# Designing a minibinder for the ribonuclease VapC

This site on the bacterial ribonuclease VapC poses a problem of mixed chemistry. Greasy side chains lie among histidines, acids and bases, so a binder has to cover nonpolar surface while leaving each nearby charge with either a partner or access to water.

The target sequence: MGALVDVNVLVALMHARHVHSARAVRWLAGHDEPGAIAVCRVSQMGALRILTHPSAMKEEVKSASEFWDGWQRLIEDDRFALVGEPAGLESAWRTLTAALPKGKPAETDCYLAAFAIAGKHSLVSFDQGLRRFAGLELVTPL

The starting binder, 80 residues long: SSDEKKIEEVIKKFGGKDLGDDEMTEEQAEALFWFMDEVDKKIDKGEPVSEEEIALLENLATNFGDLIKFRAENVLARLQ

The two are predicted to dock like this:
Amino acid sequence: MGALVDVNVLVALMHARHVHSARAVRWLAGHDEPGAIAVCRVSQMGALRILTHPSAMKEEVKSASEFWDGWQRLIEDDRFALVGEPAGLESAWRTLTAALPKGKPAETDCYLAAFAIAGKHSLVSFDQGLRRFAGLELVTPL
Amino acid sequence: SSDEKKIEEVIKKFGGKDLGDDEMTEEQAEALFWFMDEVDKKIDKGEPVSEEEIALLENLATNFGDLIKFRAENVLARLQ
Repeated sequence: MGALVDVNVLVALMHARHVHSARAVRWLAGHDEPGAIAVCRVSQMGALRILTHPSAMKEEVKSASEFWDGWQRLIEDDRFALVGEPAGLESAWRTLTAALPKGKPAETDCYLAAFAIAGKHSLVSFDQGLRRFAGLELVTPL
Repeated sequence: SSDEKKIEEVIKKFGGKDLGDDEMTEEQAEALFWFMDEVDKKIDKGEPVSEEEIALLENLATNFGDLIKFRAENVLARLQ
């Protein structure tokens, strides 16, 4: 199965001035095979939200049109595949959310971890907090 | 100054908190983005950033949702 990128890696790949762009690009350069990098809709939605958010992006904020142009260029690279939800996702997701402390939400993180576990992907992220999810193979770009 | 007191209030309010994007009110988001913008201004001017301000940024980068985390990581990178 391909390596599943979370929101922060996808943003770093789509935003050349991202603080971690060089790390993301170097990680990507190590992959040559078609479908080696998996993207799910939740990561795509997260990237859209961040890249078009004025307070997050300041003067580098993208229009929706600019986001979709960048997305089109990304998905035209055959190393990337937009993947659907795996069998067993809901079961894994219920298990991970049941383990969360009350009042401590982790919906996107929890969903992406469940997606990766059920789909037998490594999850690629800059976020070390994802180590808290049992059964997750976390890969951090160097 | 008034800005220093507001910064202290934000640190006090959000220190040790853990808030996802969908739990955070618009008012909370505005306060946190304002705080991070104020730290950016200090960096631009060469003014010192306190240990308490850095600790809040680290908490934001660790325990908050994607929007706040993204912005906090950008500010932290400038301090390194």

All structures and outcomes here are computed predictions, and none was measured in an experiment. Each candidate is made from the best design so far and compared with it.

## N74A

The binder's Asn74, on helix 4, only grazes the target's Val19 and Ala56. With N74A, predicted affinity increases.

Alanine keeps just a faint contact with Val19. Elsewhere, the binder's Asp18 gains a backbone hydrogen bond to target Lys104, and its Glu23 trades contact with target Pro105 for a salt bridge to that lysine. Removing a polar amide beside nonpolar residues may help, though the local contacts offer little explanation. N74A is carried forward.

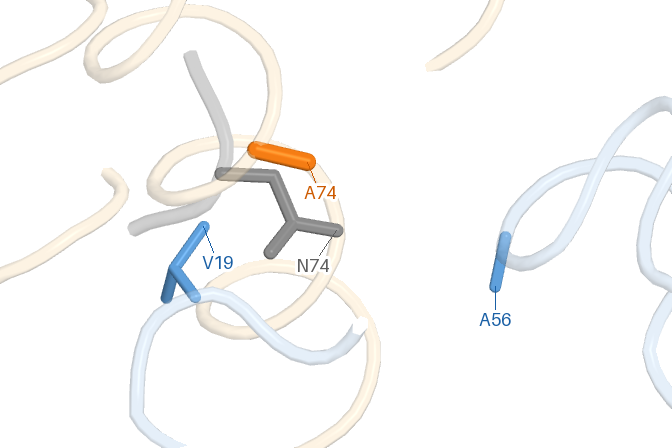
N74A beside target Val19 and Ala56, with the old side chain in gray, the new one in orange and target residues in blue. These views use one predicted model apiece and draw its polar contacts as dashes; the text goes by what most predictions agree on, which may be fewer bonds.

## R71I

Also on helix 4, the binder's Arg71 rests against target Ala56 and Lys58, despite sharing the lysine's positive charge. R71I is expected to lower affinity.

Isoleucine keeps Ala56 but loses Lys58, which pairs with the binder's Asp40. The binder's Phe33 also slips off Ala56. Arginine's reach may be worth more than the repulsion costs.

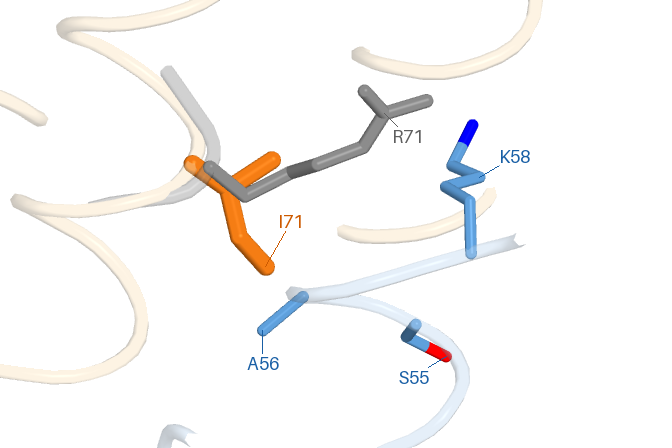
R71I with target Ser55, Ala56 and Lys58.

## L67D

Leu67, on binder helix 4, lies against the target's Arg49, Ile50 and His53. In silico, the L67D variant's affinity declines steeply.

No reliable bound structure emerges. A likely cause is the cost of stripping water from a carboxylate to put it where a hydrocarbon sat.

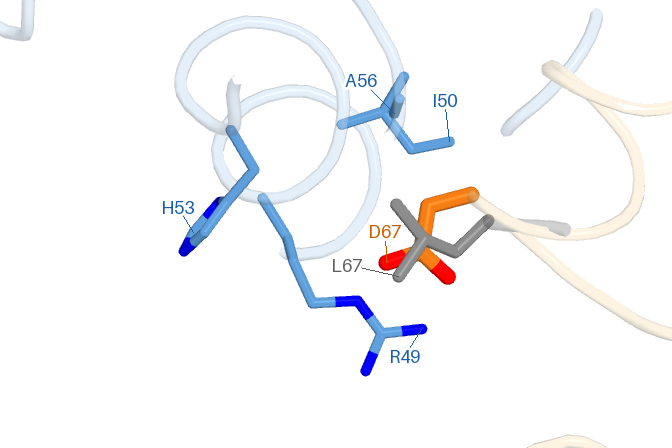
L67D with target Arg49, Ile50, His53 and Ala56.

## E23Q/F70V

The binder's loop residue Glu23 pairs with target Lys104, while its Phe70, on helix 4, nestles among target Val11, His15, His18, Ile50, Ala56 and Met57. For E23Q/F70V, modelled affinity worsens.

Valine reaches only Ile50, and glutamine gives up the salt bridge and just brushes target Pro105. An underfilled pocket is a plausible cause, but either mutation could contribute.

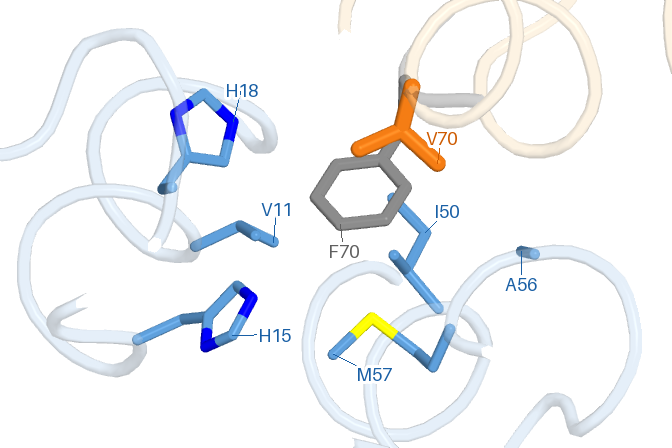
F70V among target Val11, His15, His18, Ile50, Ala56 and Met57.

## D18K/E52K

Asp18, in the binder's loop, holds target Lys104 through a salt bridge and a backbone hydrogen bond. Glu52, on binder helix 3, has no lasting target contact. The takeaway for D18K/E52K: predicted binding holds steady.

Lys18 loses those bonds and sits near the like-charged target Arg132, while Lys52 stays uninvolved. Asp18's bonds therefore look dispensable. With no clear gain, the pair is not kept.

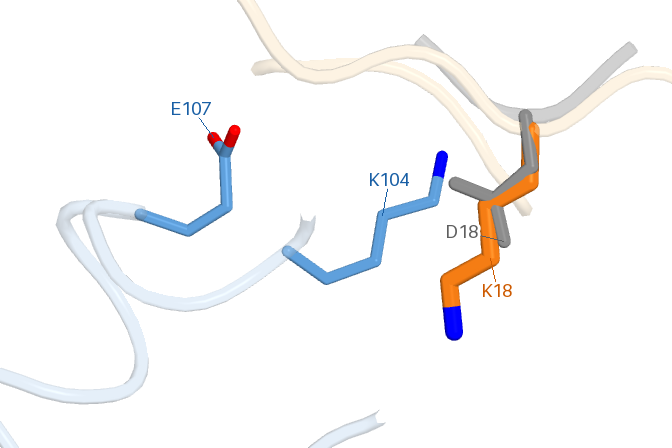
D18K near target Lys104 and Glu107.

## K69R/R71Y

On binder helix 4, Lys69 forms a salt bridge with target Asp127, and Arg71 leans on target Ala56 and Lys58. With K69R/R71Y, affinity is predicted to fall sharply.

The binder shifts on the target. Its Arg69 pairs with target Asp109 instead, and its Tyr71 meets target Ile50 and Ala56, hydrogen-bonding to the latter's backbone. Loop bonds to target Lys104 are lost. Accommodating the rigid ring may displace the binder, although neither mutation is tested alone.

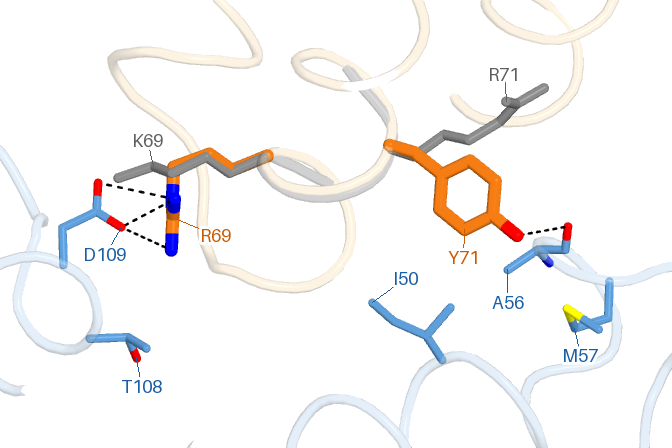
K69R/R71Y with target Ile50, Ala56, Met57, Thr108 and Asp109, the old binder laid onto the new pose.

## E23F/F33G

The binder's Glu23 bridges to target Lys104, and its Phe33, on helix 2, covers target His53, Ser55 and Ala56. E23F/F33G is expected to weaken binding greatly.

The complex cannot be modelled with confidence. Glycine removes the ring and tends to destabilize helices, while phenylalanine cannot form a salt bridge, so both mutations may hurt.

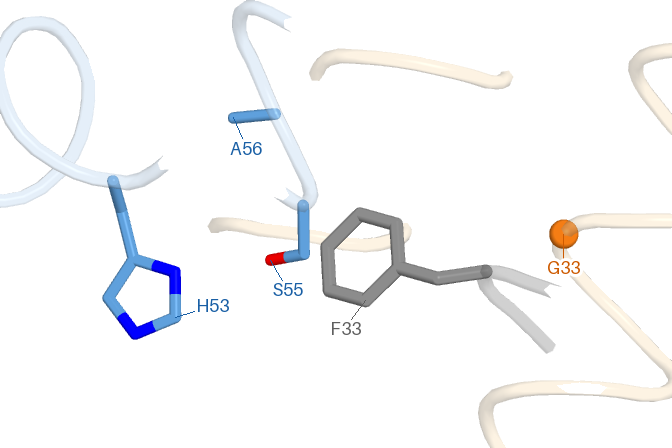
F33G with target His53, Ser55 and Ala56.

## D21Q/D66L

Asp21, in the binder's loop, pairs with target Arg49. Asp66, on binder helix 4, touches target Val7 and sits near another acid, target Asp109. The D21Q/D66L variant's computed affinity declines relative to the best design so far.

Leucine contacts target Val7, Gly46 and Ile50, but glutamine hardly reaches Arg49, and loop bonds to target Lys104 disappear. The added nonpolar contact apparently fails to cover the polar losses.

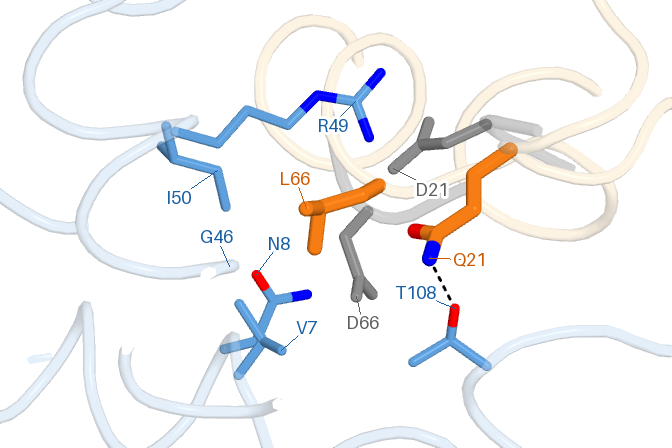
D21Q/D66L with target Val7, Asn8, Gly46, Arg49, Ile50 and Thr108.

## L19W/F33L

The binder's loop residue Leu19 skims target Lys104, while its Phe33 spans target His53, Ser55 and Ala56. For L19W/F33L, predicted affinity is much worse.

Tryptophan finds no stable partner, and leucine retains only Ser55. Salt bridges to target Arg49 and Lys104 also go. Leucine may lack the breadth this surface needs, though the bulky tryptophan could also be disturbing the loop.

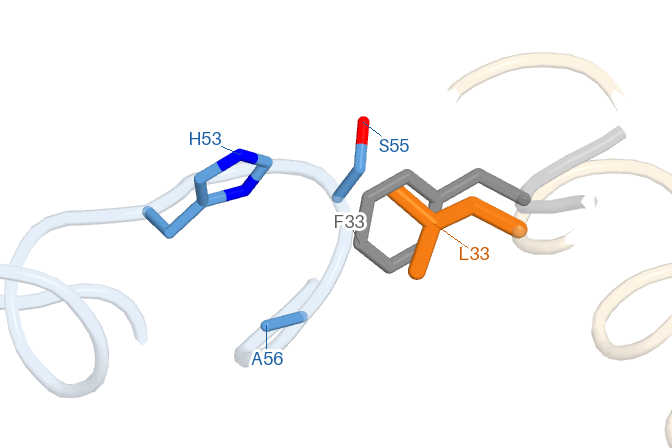
F33L with target His53, Ser55 and Ala56.

## D18K/D21L

The binder's Asp18 and Asp21 pair with target Lys104 and Arg49, respectively. The prediction for D18K/D21L is that binding deteriorates.

Both new side chains merely brush those partners, and the binder's Asp66 leaves target Val7 to pair with Arg49. Since D18K was tolerated alongside E52K, suspicion falls on D21L, or on removing both loop acids together.

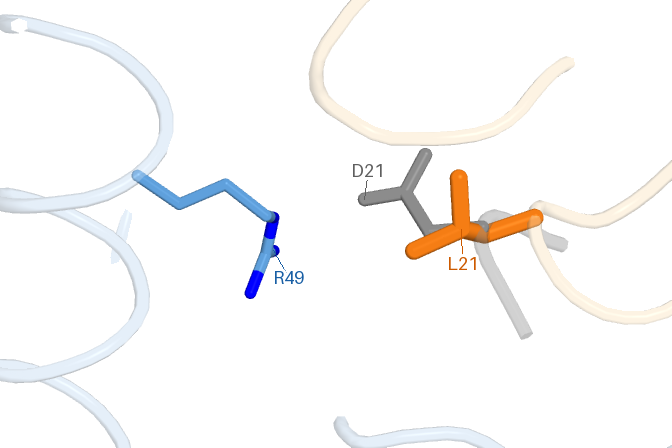
D21L beside target Arg49.

## L67M

Here methionine replaces the binder's Leu67, which contacts target Arg49, Ile50 and His53. With L67M, predicted affinity stays about the same.

Methionine keeps those neighbors and adds target Ala56, while the binder's Asp21 loses its packing against Arg49. Set beside L67D, this suggests that nonpolar character matters more here than exact shape. Leucine stays.

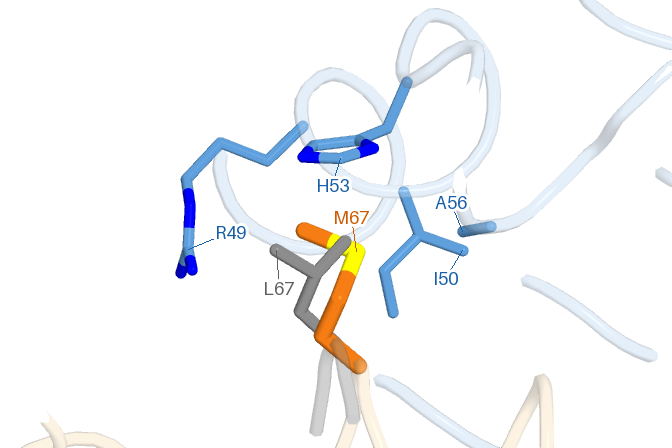
L67M with target Arg49, Ile50, His53 and Ala56.

## D21L/F70Y

The binder's Asp21 pairs with target Arg49, and its Phe70 fills the pocket that includes target Val11, His15 and Met57. D21L/F70Y is expected to lower affinity substantially.

Leu21 has no steady contact, and loop bonds to target Lys104 vanish. Tyrosine keeps the pocket contacts except His15. The drop exceeds that of D18K/D21L, hinting that the pocket takes poorly to a hydroxyl, though F70Y is not isolated.

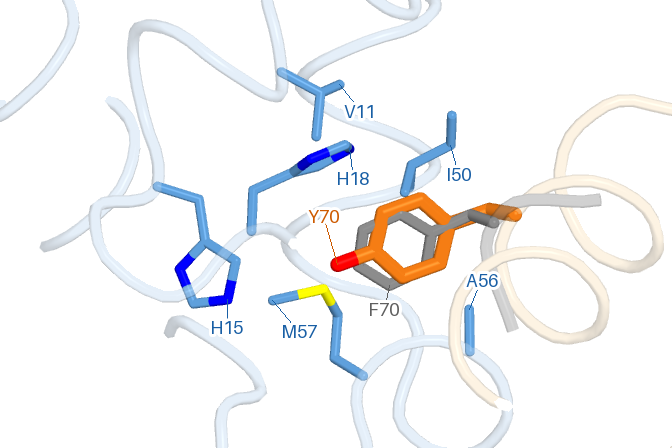
F70Y among target Val11, His15, His18, Ile50, Ala56 and Met57.

## E23L/F33M

This candidate changes the binder's Glu23, partner of target Lys104, and its Phe33, which lies over target His53, Ser55 and Ala56. In silico, E23L/F33M's affinity falls far below that of the best design so far.

Leucine settles against target Pro105 without a salt bridge. Methionine holds only Ser55, whose backbone gains a hydrogen bond from the binder's Arg71. A flexible chain seems a poor substitute for the flat ring, though the lost charge may matter too.

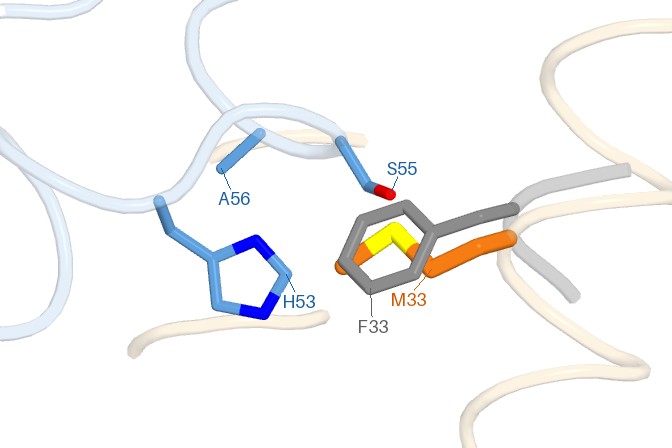
F33M with target His53, Ser55 and Ala56.

## D66N/K69R

The binder's Asp66 touches target Val7 close to the acidic target Asp109, and its Lys69 pairs with target Asp127. For D66N/K69R, modelled affinity improves.

Asparagine keeps Val7, sheds the like charge and hydrogen-bonds to target Asn8. Arginine keeps the Asp127 salt bridge and also packs against that residue. In the binder's loop, Asp21 releases target Arg49, while Asp22 engages target Pro105, Ala106 and the backbone of Glu107.

Less repulsion and better polar pairing probably explain the gain, but the credit cannot be divided. Both mutations are carried forward.

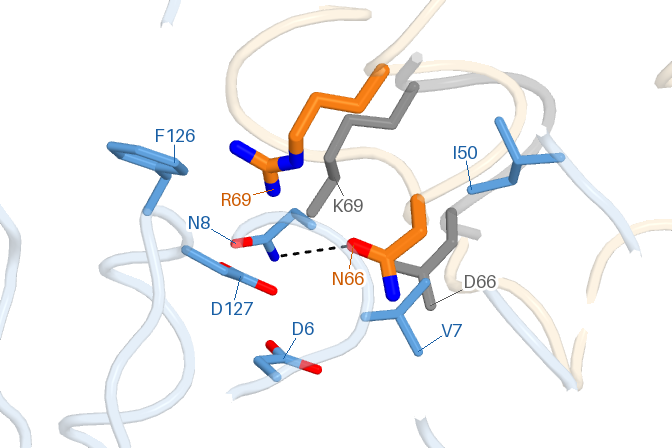
D66N/K69R with target Asp6, Val7, Asn8, Ile50, Phe126 and Asp127.

## R69K/R71K

The binder's Arg69 now lies against target Asp127, and its Arg71 against target Ala56 and Lys58. The takeaway for R69K/R71K: predicted binding deteriorates severely.

Lys69 keeps the salt bridge without the packing, Lys71 only grazes the target, and the binder's Asp22 loses its newly gained contacts. Charge is unchanged, so arginine's longer reach and flat guanidinium group probably matter at one or both positions.

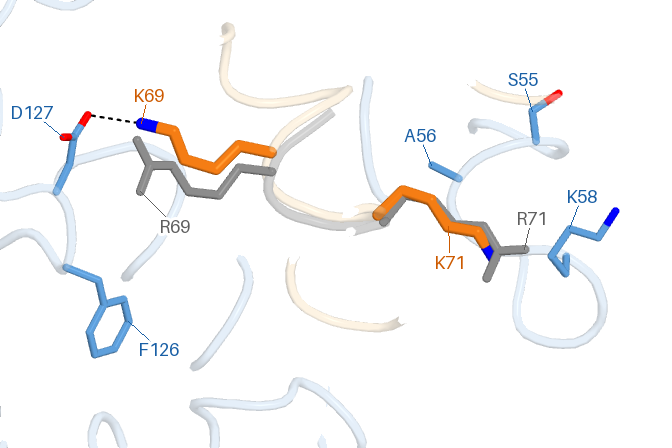
R69K/R71K with target Ser55, Ala56, Lys58, Phe126 and Asp127.

## D22H/F33H

The binder's Asp22 lies along target Pro105 through Thr108, hydrogen-bonding to the backbone of Glu107 and to both the backbone and side chain of Thr108. Binder Phe33 covers target His53, Ser55 and Ala56. With D22H/F33H, affinity is predicted to drop steeply.

There is no trustworthy structure to inspect. Histidine may be unable to match the carboxylate's hydrogen bonds at one position, or be too polar to replace phenylalanine at the other.

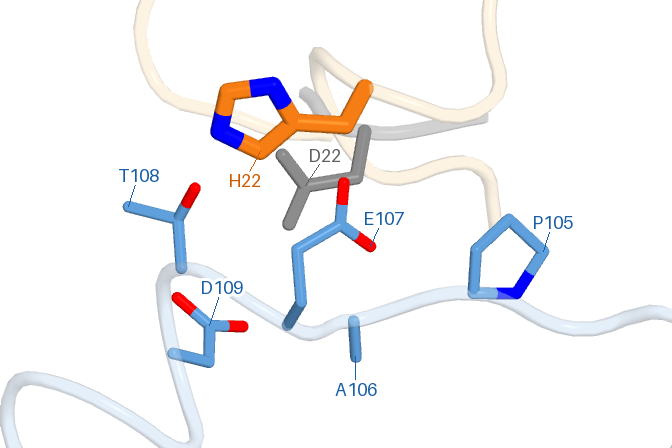
D22H with target Pro105, Ala106, Glu107, Thr108 and Asp109, the variant laid onto the earlier design's pose.

## The final design: D66N/K69R/N74A

The best design overall combines N74A with D66N/K69R. It is predicted to bind far better than the starting binder, with a confidently modelled interface.

Its sequence: SSDEKKIEEVIKKFGGKDLGDDEMTEEQAEALFWFMDEVDKKIDKGEPVSEEEIALLENLATNFGNLIRFRAEAVLARLQ

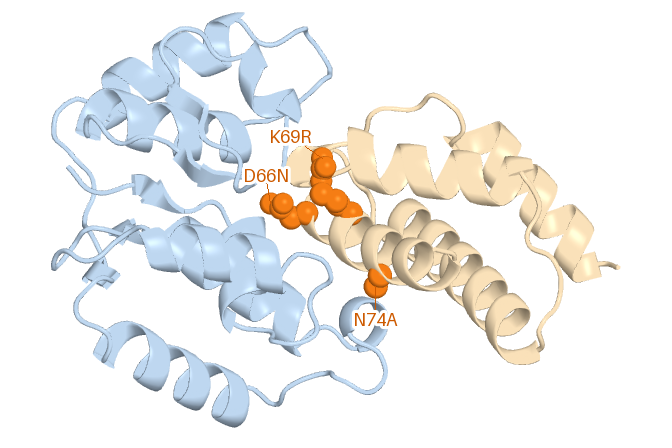
The whole final complex, with the target in pale blue, the binder in pale orange and the side chains that differ from the start as orange spheres.

## What VapC wants from a binder

The predictions favor a nonpolar center: binder Phe70 in the pocket around target Val11, Ile50 and Met57, binder Phe33 across target His53, Ser55 and Ala56, and leucine or methionine at binder position 67. The evidence for both phenylalanines comes from paired mutations.

Around that center, they favor a neutral Asn66 facing target Asn8, Arg69 on target Asp127, Arg71 against target Ala56 and Lys58, and a small Ala74. In the binder's loop, Asp22 hydrogen-bonds to target Glu107 and Thr108, and Glu23 pairs with target Lys104. The salt bridges of binder Asp18 and Asp21 appear more negotiable.

The predictions argue against an acid at binder position 67, replacing either central phenylalanine, or swapping both interface arginines for lysine. They also caution against adding hydrophobic side chains to the loop, since every candidate that does so fares worse.